# A Minibinder on the Loops of a Lutibacter TonB-Dependent Receptor

The surface this binder covers is built mostly from loops, where leucines and aromatic rings lie beside a small acidic patch. It belongs to a TonB-dependent receptor from Lutibacter, and the sequence shown may be just one domain of that protein. The binder has 66 residues and meets the surface with two helices.

Target sequence: MRLLVTTFLIFTSTFLYSQSFEVSSFFSDAPKNGKIEGVVLDNEVDNEPLAFATITVKNTDFETNSDLDGSFSFNLKPGNYILEVQFLGYEIIELHNVAVVAGNTLSIKQKLKALTLNTDISQVN

Starting binder: SKAAIVEGTKRRFPDFKEKNRQEVEQIENSGDENAAEKAKKKRAEFAVLEEEFRKMLERVIEVAAQ

Modelled complex:
Amino acid sequence: MRLLVTTFLIFTSTFLYSQSFEVSSFFSDAPKNGKIEGVVLDNEVDNEPLAFATITVKNTDFETNSDLDGSFSFNLKPGNYILEVQFLGYEIIELHNVAVVAGNTLSIKQKLKALTLNTDISQVN
Amino acid sequence: SKAAIVEGTKRRFPDFKEKNRQEVEQIENSGDENAAEKAKKKRAEFAVLEEEFRKMLERVIEVAAQ
Repeated sequence: MRLLVTTFLIFTSTFLYSQSFEVSSFFSDAPKNGKIEGVVLDNEVDNEPLAFATITVKNTDFETNSDLDGSFSFNLKPGNYILEVQFLGYEIIELHNVAVVAGNTLSIKQKLKALTLNTDISQVN
Repeated sequence: SKAAIVEGTKRRFPDFKEKNRQEVEQIENSGDENAAEKAKKKRAEFAVLEEEFRKMLERVIEVAAQ
């Protein structure tokens, strides 16, 4: 019988791959900062927002909570960031290569999957 | 809508608690010689997280009522 330990590890890595980016650009003033806007959604029930999820910009002091509609935003210097998205009872997602460009807004829709206890897949190592 | 968000959050809490209980049960049934001690520690961790969830639910209800 083959151990399904990879299911747990795949679960954590597949959450990192579930991201899609939409970039919209509008020039007004040429500010030093760019903006990230996003929404945190429940993967278990499509389009339901996750209110008060925690979004952290790793290796910085920036952290925010999603609003009642699941929305969040950051105003950051240009650069590449890692965002960590957390909600109690849900798997933690890291969003890698989040590129902030001066004067631009990056839009993110991030679904989180509820932690599951699958007796067929939950393997003890 | 605000009502749907409140209902979604209310629904998530018992699901969260049940999953926590099931994880402790799996530890208890793991056959590990330290299973009881690990289960006790995990149960204490979940009690803290469940209280945090309860407080978050209160905030959702409060904000939605505004």

All structures and binding outcomes here are computed predictions, not measurements. Each variant is made from the running best, initially the starting binder, and is compared with it.

## The edges and middle of the interface

The binder's Gln26, in the first helix, rests against the target's Leu117. What does asparagine in place of Gln26 do to predicted binding? It causes a steep decline, and the variant has no reliable placement on the target. Asparagine keeps the amide but is one carbon shorter, so it may not reach the leucine.

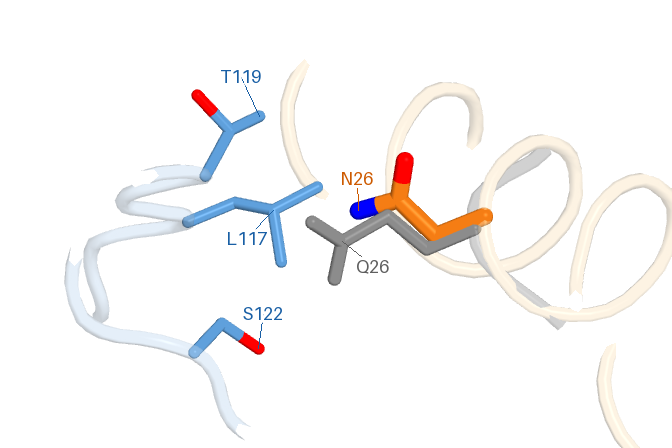
Asparagine in place of Gln26, laid onto the earlier pose near the target's Leu117, Thr119 and Ser122, with the old side chain gray, the new one orange and target residues blue. Each close-up shows one of several predicted models, with close polar atoms joined by dashes; some don't hold up in repeat predictions, and the text doesn't count them.

In the second helix, the binder's Ala64 only grazes the target's Leu68. Is glycine in place of Ala64 a predicted help, a hindrance, or neither? A major hindrance, leaving the binding arrangement uncertain. So light a contact hardly explains this, but glycine's flexibility may weaken the helix.

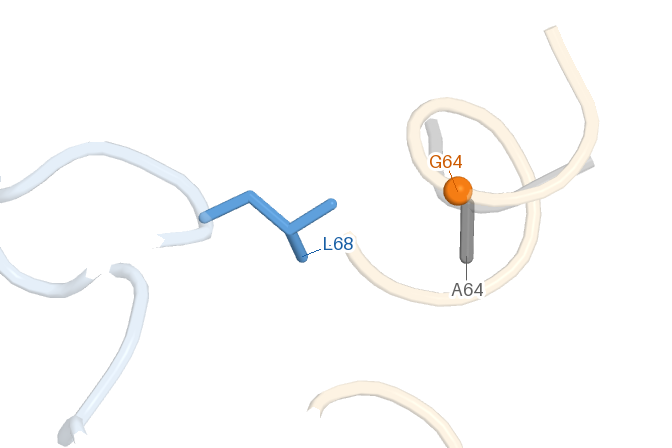
Glycine in place of Ala64, beside the target's Leu68.

The binder's Phe16 lies against the target's Leu88 and Gly89. Does asparagine in place of Phe16 at least match the running best in predicted binding? No, it falls far short, and no dependable complex emerges. Glycine leaves the target's backbone open to a flat ring, and a small polar amide probably cannot cover that spot or the neighboring leucine.

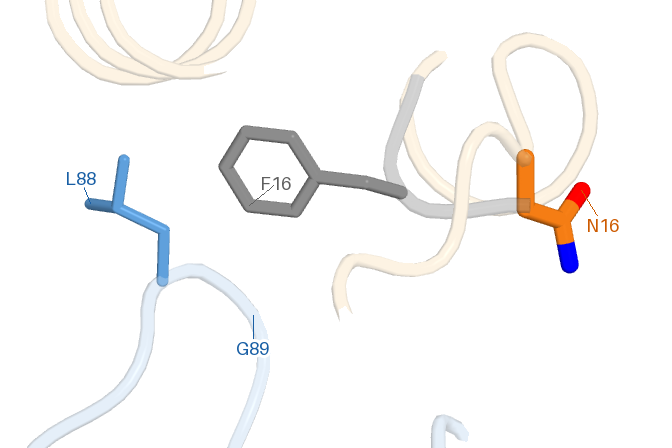
Asparagine in place of Phe16, laid onto the earlier pose by the target's Leu88 and Gly89.

The binder's Glu23 brushes the target's Leu117, and its Glu52 brushes the target's Leu88. Are glycine in place of Glu23 and arginine in place of Glu52 together expected to enhance or reduce affinity? They are expected to reduce it sharply, with no settled position for the binder. Glycine could loosen the first helix and the charge reversal could disturb the second, but their effects cannot be separated.

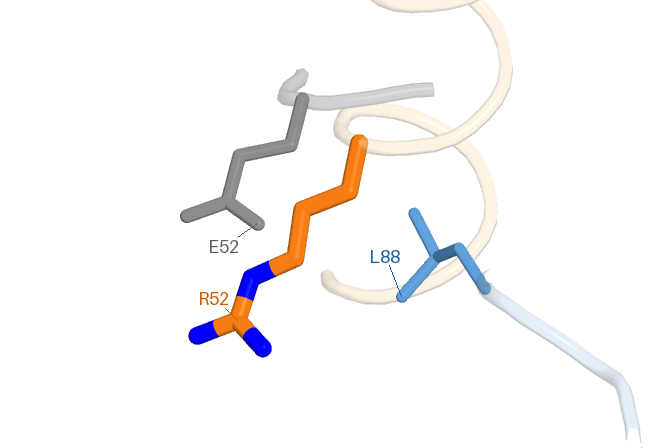
Arginine in place of Glu52, near the target's Leu88.

## The target's Leu115 loop and the hydrophobic surface toward Phe52

The binder's Lys19 leans on the target's Leu115 and hydrogen-bonds to its backbone. What is the expected outcome of phenylalanine in place of Lys19? Probably improved binding, and this variant becomes the running best. The ring gives up the hydrogen bond but spreads across the target's Leu115, Thr116 and Leu117. This leucine-rich stretch seems to favor nonpolar coverage over a charged hydrogen-bond donor.

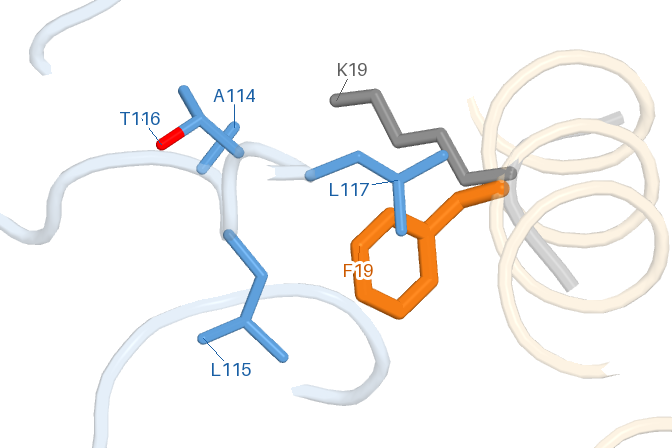
Phenylalanine in place of Lys19, alongside the target's Ala114, Leu115, Thr116 and Leu117.

The binder's Phe16 still covers the target's Leu88 and Gly89. What is the predicted consequence of threonine in place of Phe16? A large decline, with no trustworthy fit to the target. Like asparagine, threonine is small and polar, which suggests that this site needs a broad hydrophobic side chain.

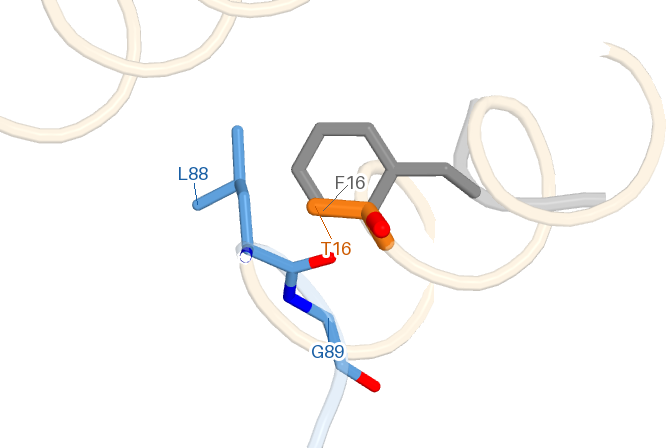
Threonine in place of Phe16, by the target's Leu88 and Gly89.

The binder's Met56 nestles against the target's Phe52 and Phe87, and its Val60 also meets that Phe52. Do arginine in place of Met56 and isoleucine in place of Val60 help or hinder predicted binding? Together they hinder it badly, and the binder's placement becomes unclear. A charge pushed against aromatic rings may be costly to bury, and isoleucine may crowd the site. Either could be responsible.

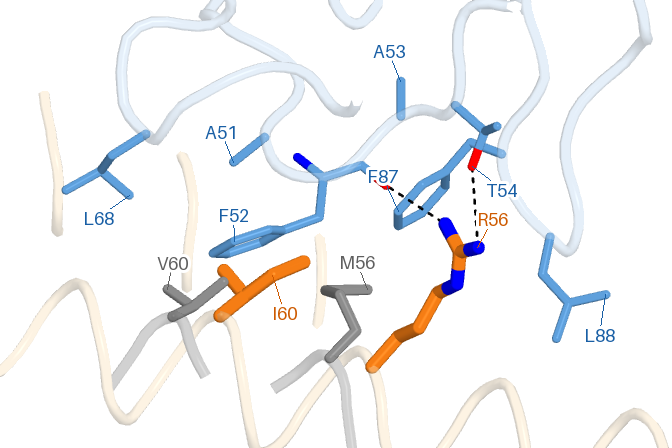
Arginine in place of Met56 and isoleucine in place of Val60, with the target's Phe52, Leu68, Phe87 and Leu88 among the residues drawn.

The binder's Gly8 scarcely meets the target's Glu48, while its Phe19 spans the target's Leu115 to Leu117. With alanine in place of Gly8 and leucine in place of Phe19, does predicted binding hold up against the running best? Yes, it surpasses it, and both changes are carried forward.

Ala8 now sits against the target's Glu48, and Leu19 keeps Leu115 and Leu117 but lets go of Thr116. Elsewhere, the binder's Arg12 gains a hydrogen bond to the backbone of the target's Pro49, and its Val60 reaches the target's Leu68. Alanine may steady the helix and fill a small gap while leucine preserves the nonpolar contact, though neither can be credited alone.

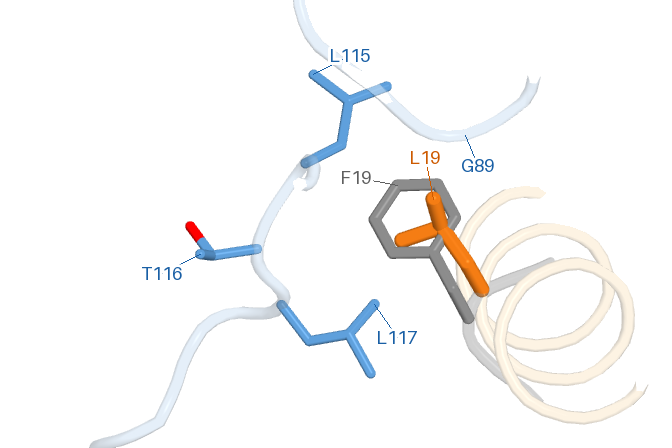
Leucine in place of Phe19, near the target's Gly89, Leu115, Thr116 and Leu117.

The binder's Arg59 lies against the target's Phe52. Is glutamine in place of Arg59 expected to raise or lower affinity? It is expected to lower it greatly, and no convincing complex forms. Arginine's long chain and flat, positive tip can both interact favorably with an aromatic ring, so the shorter, neutral glutamine may be a poor substitute.

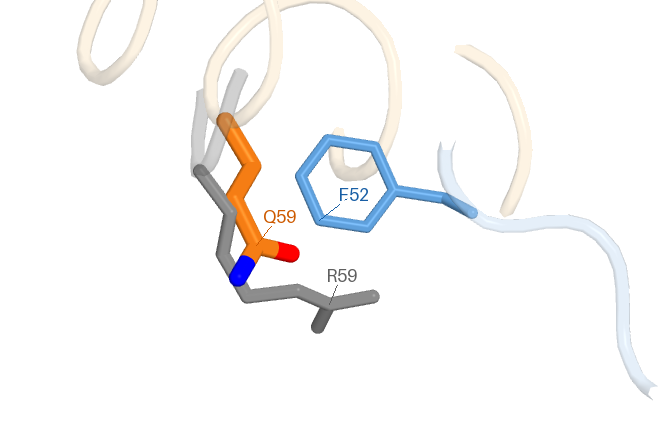
Glutamine in place of Arg59, next to the target's Phe52.

## Around the target's Leu88 and Leu68

The binder's Glu52 makes only glancing contact with the target's Leu88. What outcome is expected from leucine in place of Glu52? Probably much diminished binding, with the docking left in doubt. Pairing leucine with leucine sounds favorable, and the contacts do not explain the loss. Since the earlier variant with arginine here also fares poorly, the glutamate may have a role within the binder itself.

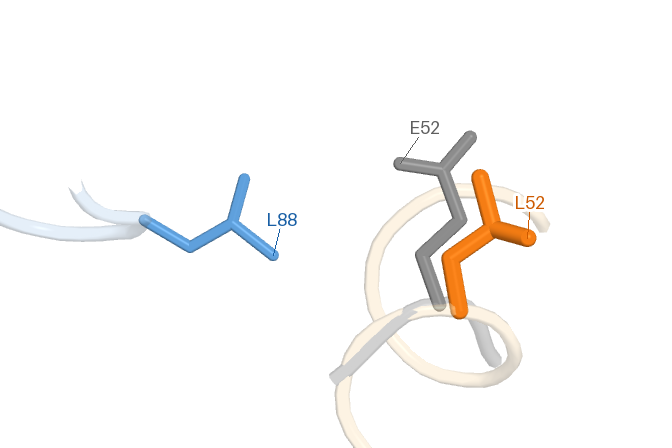
Leucine in place of Glu52, laid onto the earlier pose beside the target's Leu88.

With Ala8 and Leu19 now present, the binder's Phe16 remains on the target's Leu88 and Gly89. How does predicted binding respond to asparagine in place of Phe16 in this setting? It declines severely, again without a reliable placement. The changes elsewhere apparently cannot make up for the missing ring.

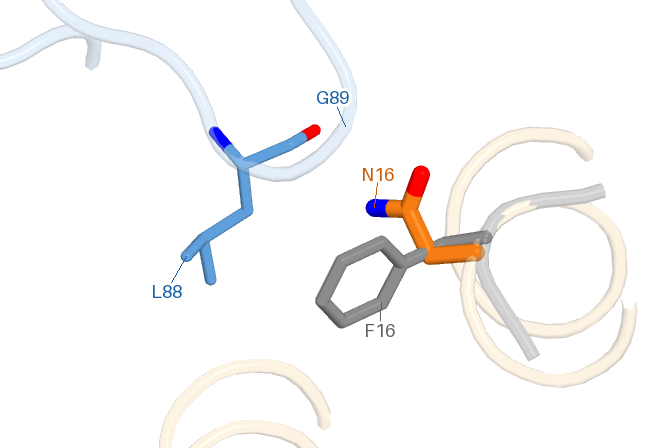
Asparagine in place of Phe16 in the updated binder, laid onto the earlier pose by the target's Leu88 and Gly89.

The binder's Leu49 presses on the target's Leu88 from the second helix. Is tyrosine in place of Leu49 a predicted help or hindrance? A considerable hindrance. Tyrosine still meets that leucine, but the binder's Val60 loses touch with the target's Leu68. The larger ring may nudge the helix, although this modest difference in contacts does not fully explain the drop.

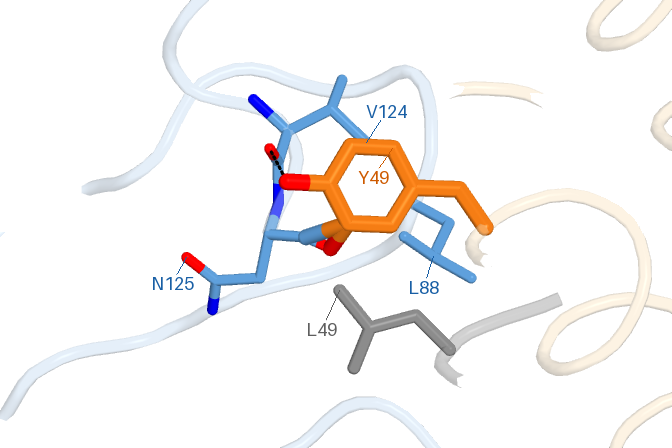
Tyrosine in place of Leu49, with the target's Leu88, Val124 and Asn125.

The binder's Arg11 forms a salt bridge with the target's Glu48, and its Phe53 sits on the target's Phe87 and Leu88. Does a variant with glutamate in place of Arg11 and leucine in place of Phe53 keep pace with the running best? No, its predicted binding falls far behind, and its position is unresolved. Glutamate would face a like charge, and leucine offers less surface than the ring, so both changes may contribute.

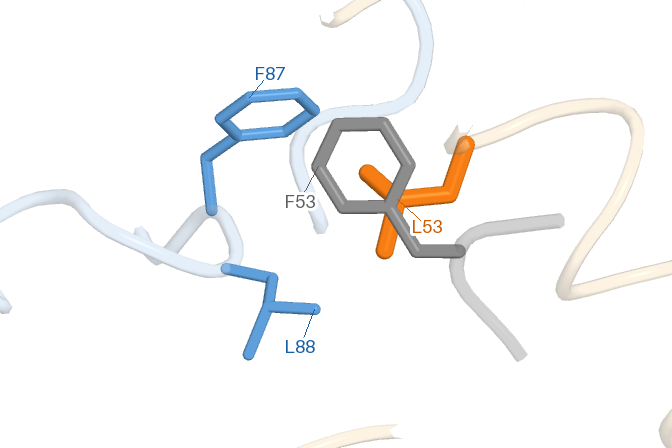
Leucine in place of Phe53, by the target's Phe87 and Leu88.

The binder's Gln22 just reaches the target's Leu117, while its Val63 rests on the target's Leu68. Should glutamate in place of Gln22 and tryptophan in place of Val63 enhance or reduce affinity? The pair is expected to reduce it heavily, yielding no dependable arrangement. Tryptophan may be too bulky, or the new charge may sit poorly beside a leucine.

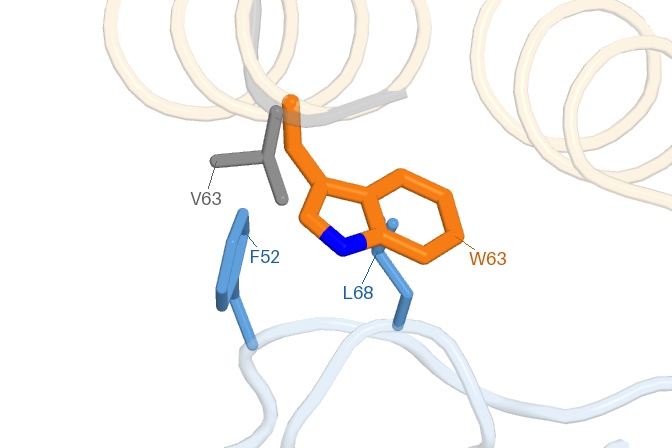
Tryptophan in place of Val63, laid onto the earlier pose near the target's Phe52 and Leu68.

## The first helix and the acidic patch

The binder's Arg11 pairs with the target's Glu48. What is the expected result of lysine in place of Arg11? Probably far weaker binding, and the complex is no longer well defined. Positive charge alone seems insufficient. Arginine's longer reach and ability to hydrogen-bond to both carboxylate oxygens may be what counts.

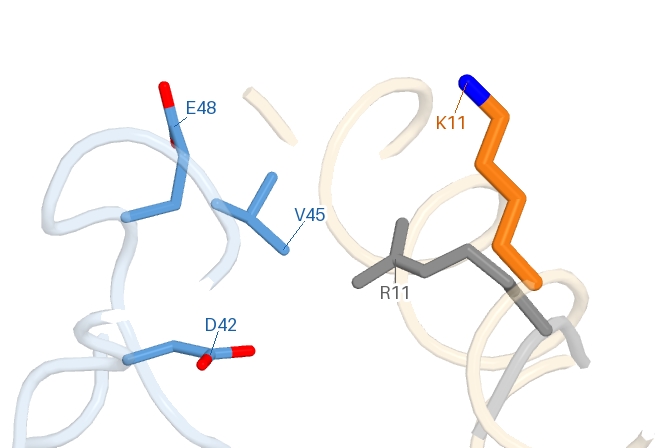
Lysine in place of Arg11, near the target's Asp42, Val45 and Glu48.

The binder's Arg12 forms salt bridges with the target's Asp42 and Glu48, hydrogen-bonds to the Pro49 backbone, and lies against Leu50, Phe87 and Tyr90. The binder's Val63 touches the target's Leu68. What follows from asparagine in place of Arg12 together with isoleucine in place of Val63? A large predicted decline, with no credible docking. Short, neutral asparagine could hardly sustain that network, making it the likelier cause, but the isoleucine is not tested alone.

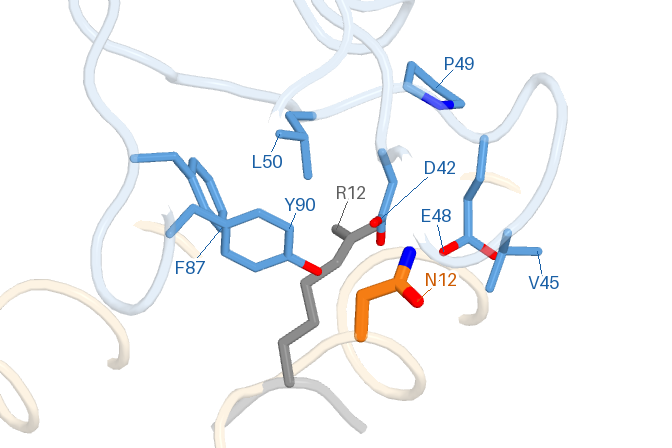
Asparagine in place of Arg12, laid onto the earlier pose among target residues including Asp42, Glu48, Pro49, Phe87 and Tyr90.

The binder's Glu7 has no lasting contact with the target, whereas its Ala8 abuts the target's Glu48. Do alanine in place of Glu7 and glycine in place of Ala8 help or hinder? They are predicted to hinder binding greatly, leaving the placement uncertain. Glycine removes the methyl contact and may loosen the helix. Earlier designs dock with Gly8, however, so losing Glu7 may matter too.

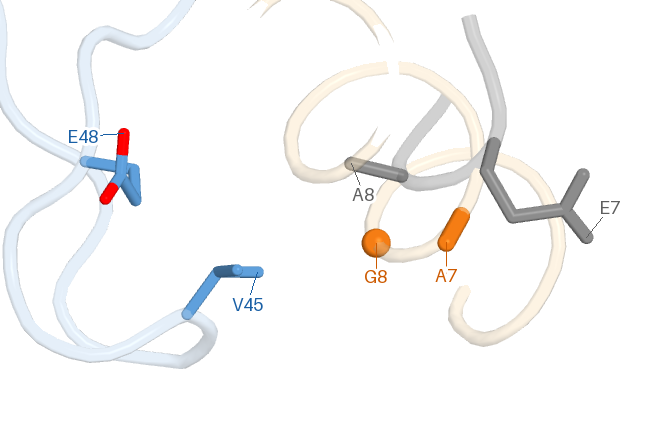
Alanine in place of Glu7 and glycine in place of Ala8, near the target's Val45 and Glu48.

The binder's Pro14 sits within the first helix and makes no consistent contact with the target. Does alanine in place of Pro14 at least equal the running best in predicted binding? Yes, it surpasses it by a wide margin and is kept. Alanine makes no consistent contact either, so the benefit is probably indirect. Proline cannot donate a backbone hydrogen bond, and replacing it may steady the helix that carries the binder's Arg11, Arg12 and Phe16.

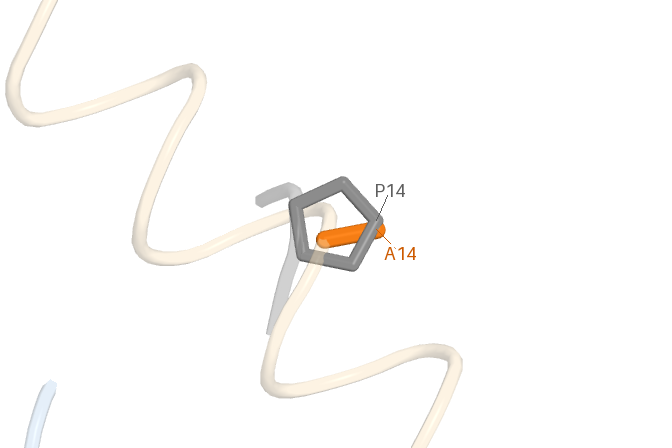
Alanine in place of Pro14, with no target residue close enough to be drawn.

## The whole interface

The best design overall has alanine in place of Gly8, alanine in place of Pro14 and leucine in place of Lys19. It is predicted to bind far better than the starting binder, and its modelled interface is well defined.

Final binder: SKAAIVEATKRRFADFKELNRQEVEQIENSGDENAAEKAKKKRAEFAVLEEEFRKMLERVIEVAAQ

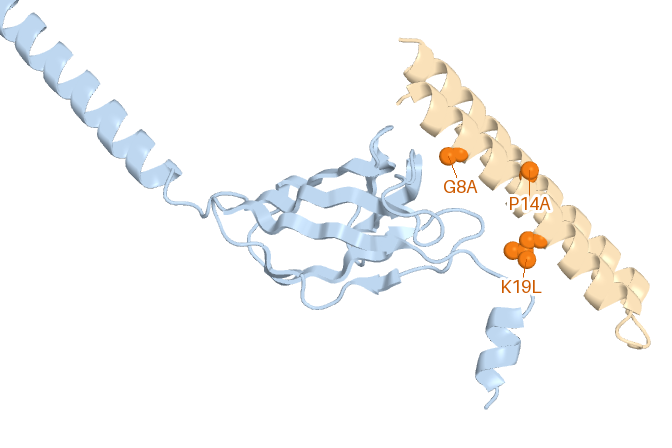
The final complex, with the target pale blue, the binder pale orange and the side chains that differ from the start as orange spheres.

At the target's Asp42 and Glu48, the predictions favor arginines at binder positions 11 and 12, with alanine at 8 alongside. Over the target's Leu88 and Gly89 they favor a large ring, the binder's Phe16. Along the target's Leu115 to Leu117 they favor a hydrophobic side chain at binder position 19, with the reach of glutamine at 26.

On the second helix, the favored design sets Phe53 and Met56 against the target's Phe87, Arg59 and Val60 against its Phe52, and Val63 against its Phe52 and Leu68. The binder's Leu49 and Glu52 are best left as they are.

The predictions argue against small polar residues at binder position 16, lysine at 11 and, more tentatively, extra bulk on the second helix's contact face. They also favor keeping glycine and proline out of the helices, even at positions that hardly meet the target.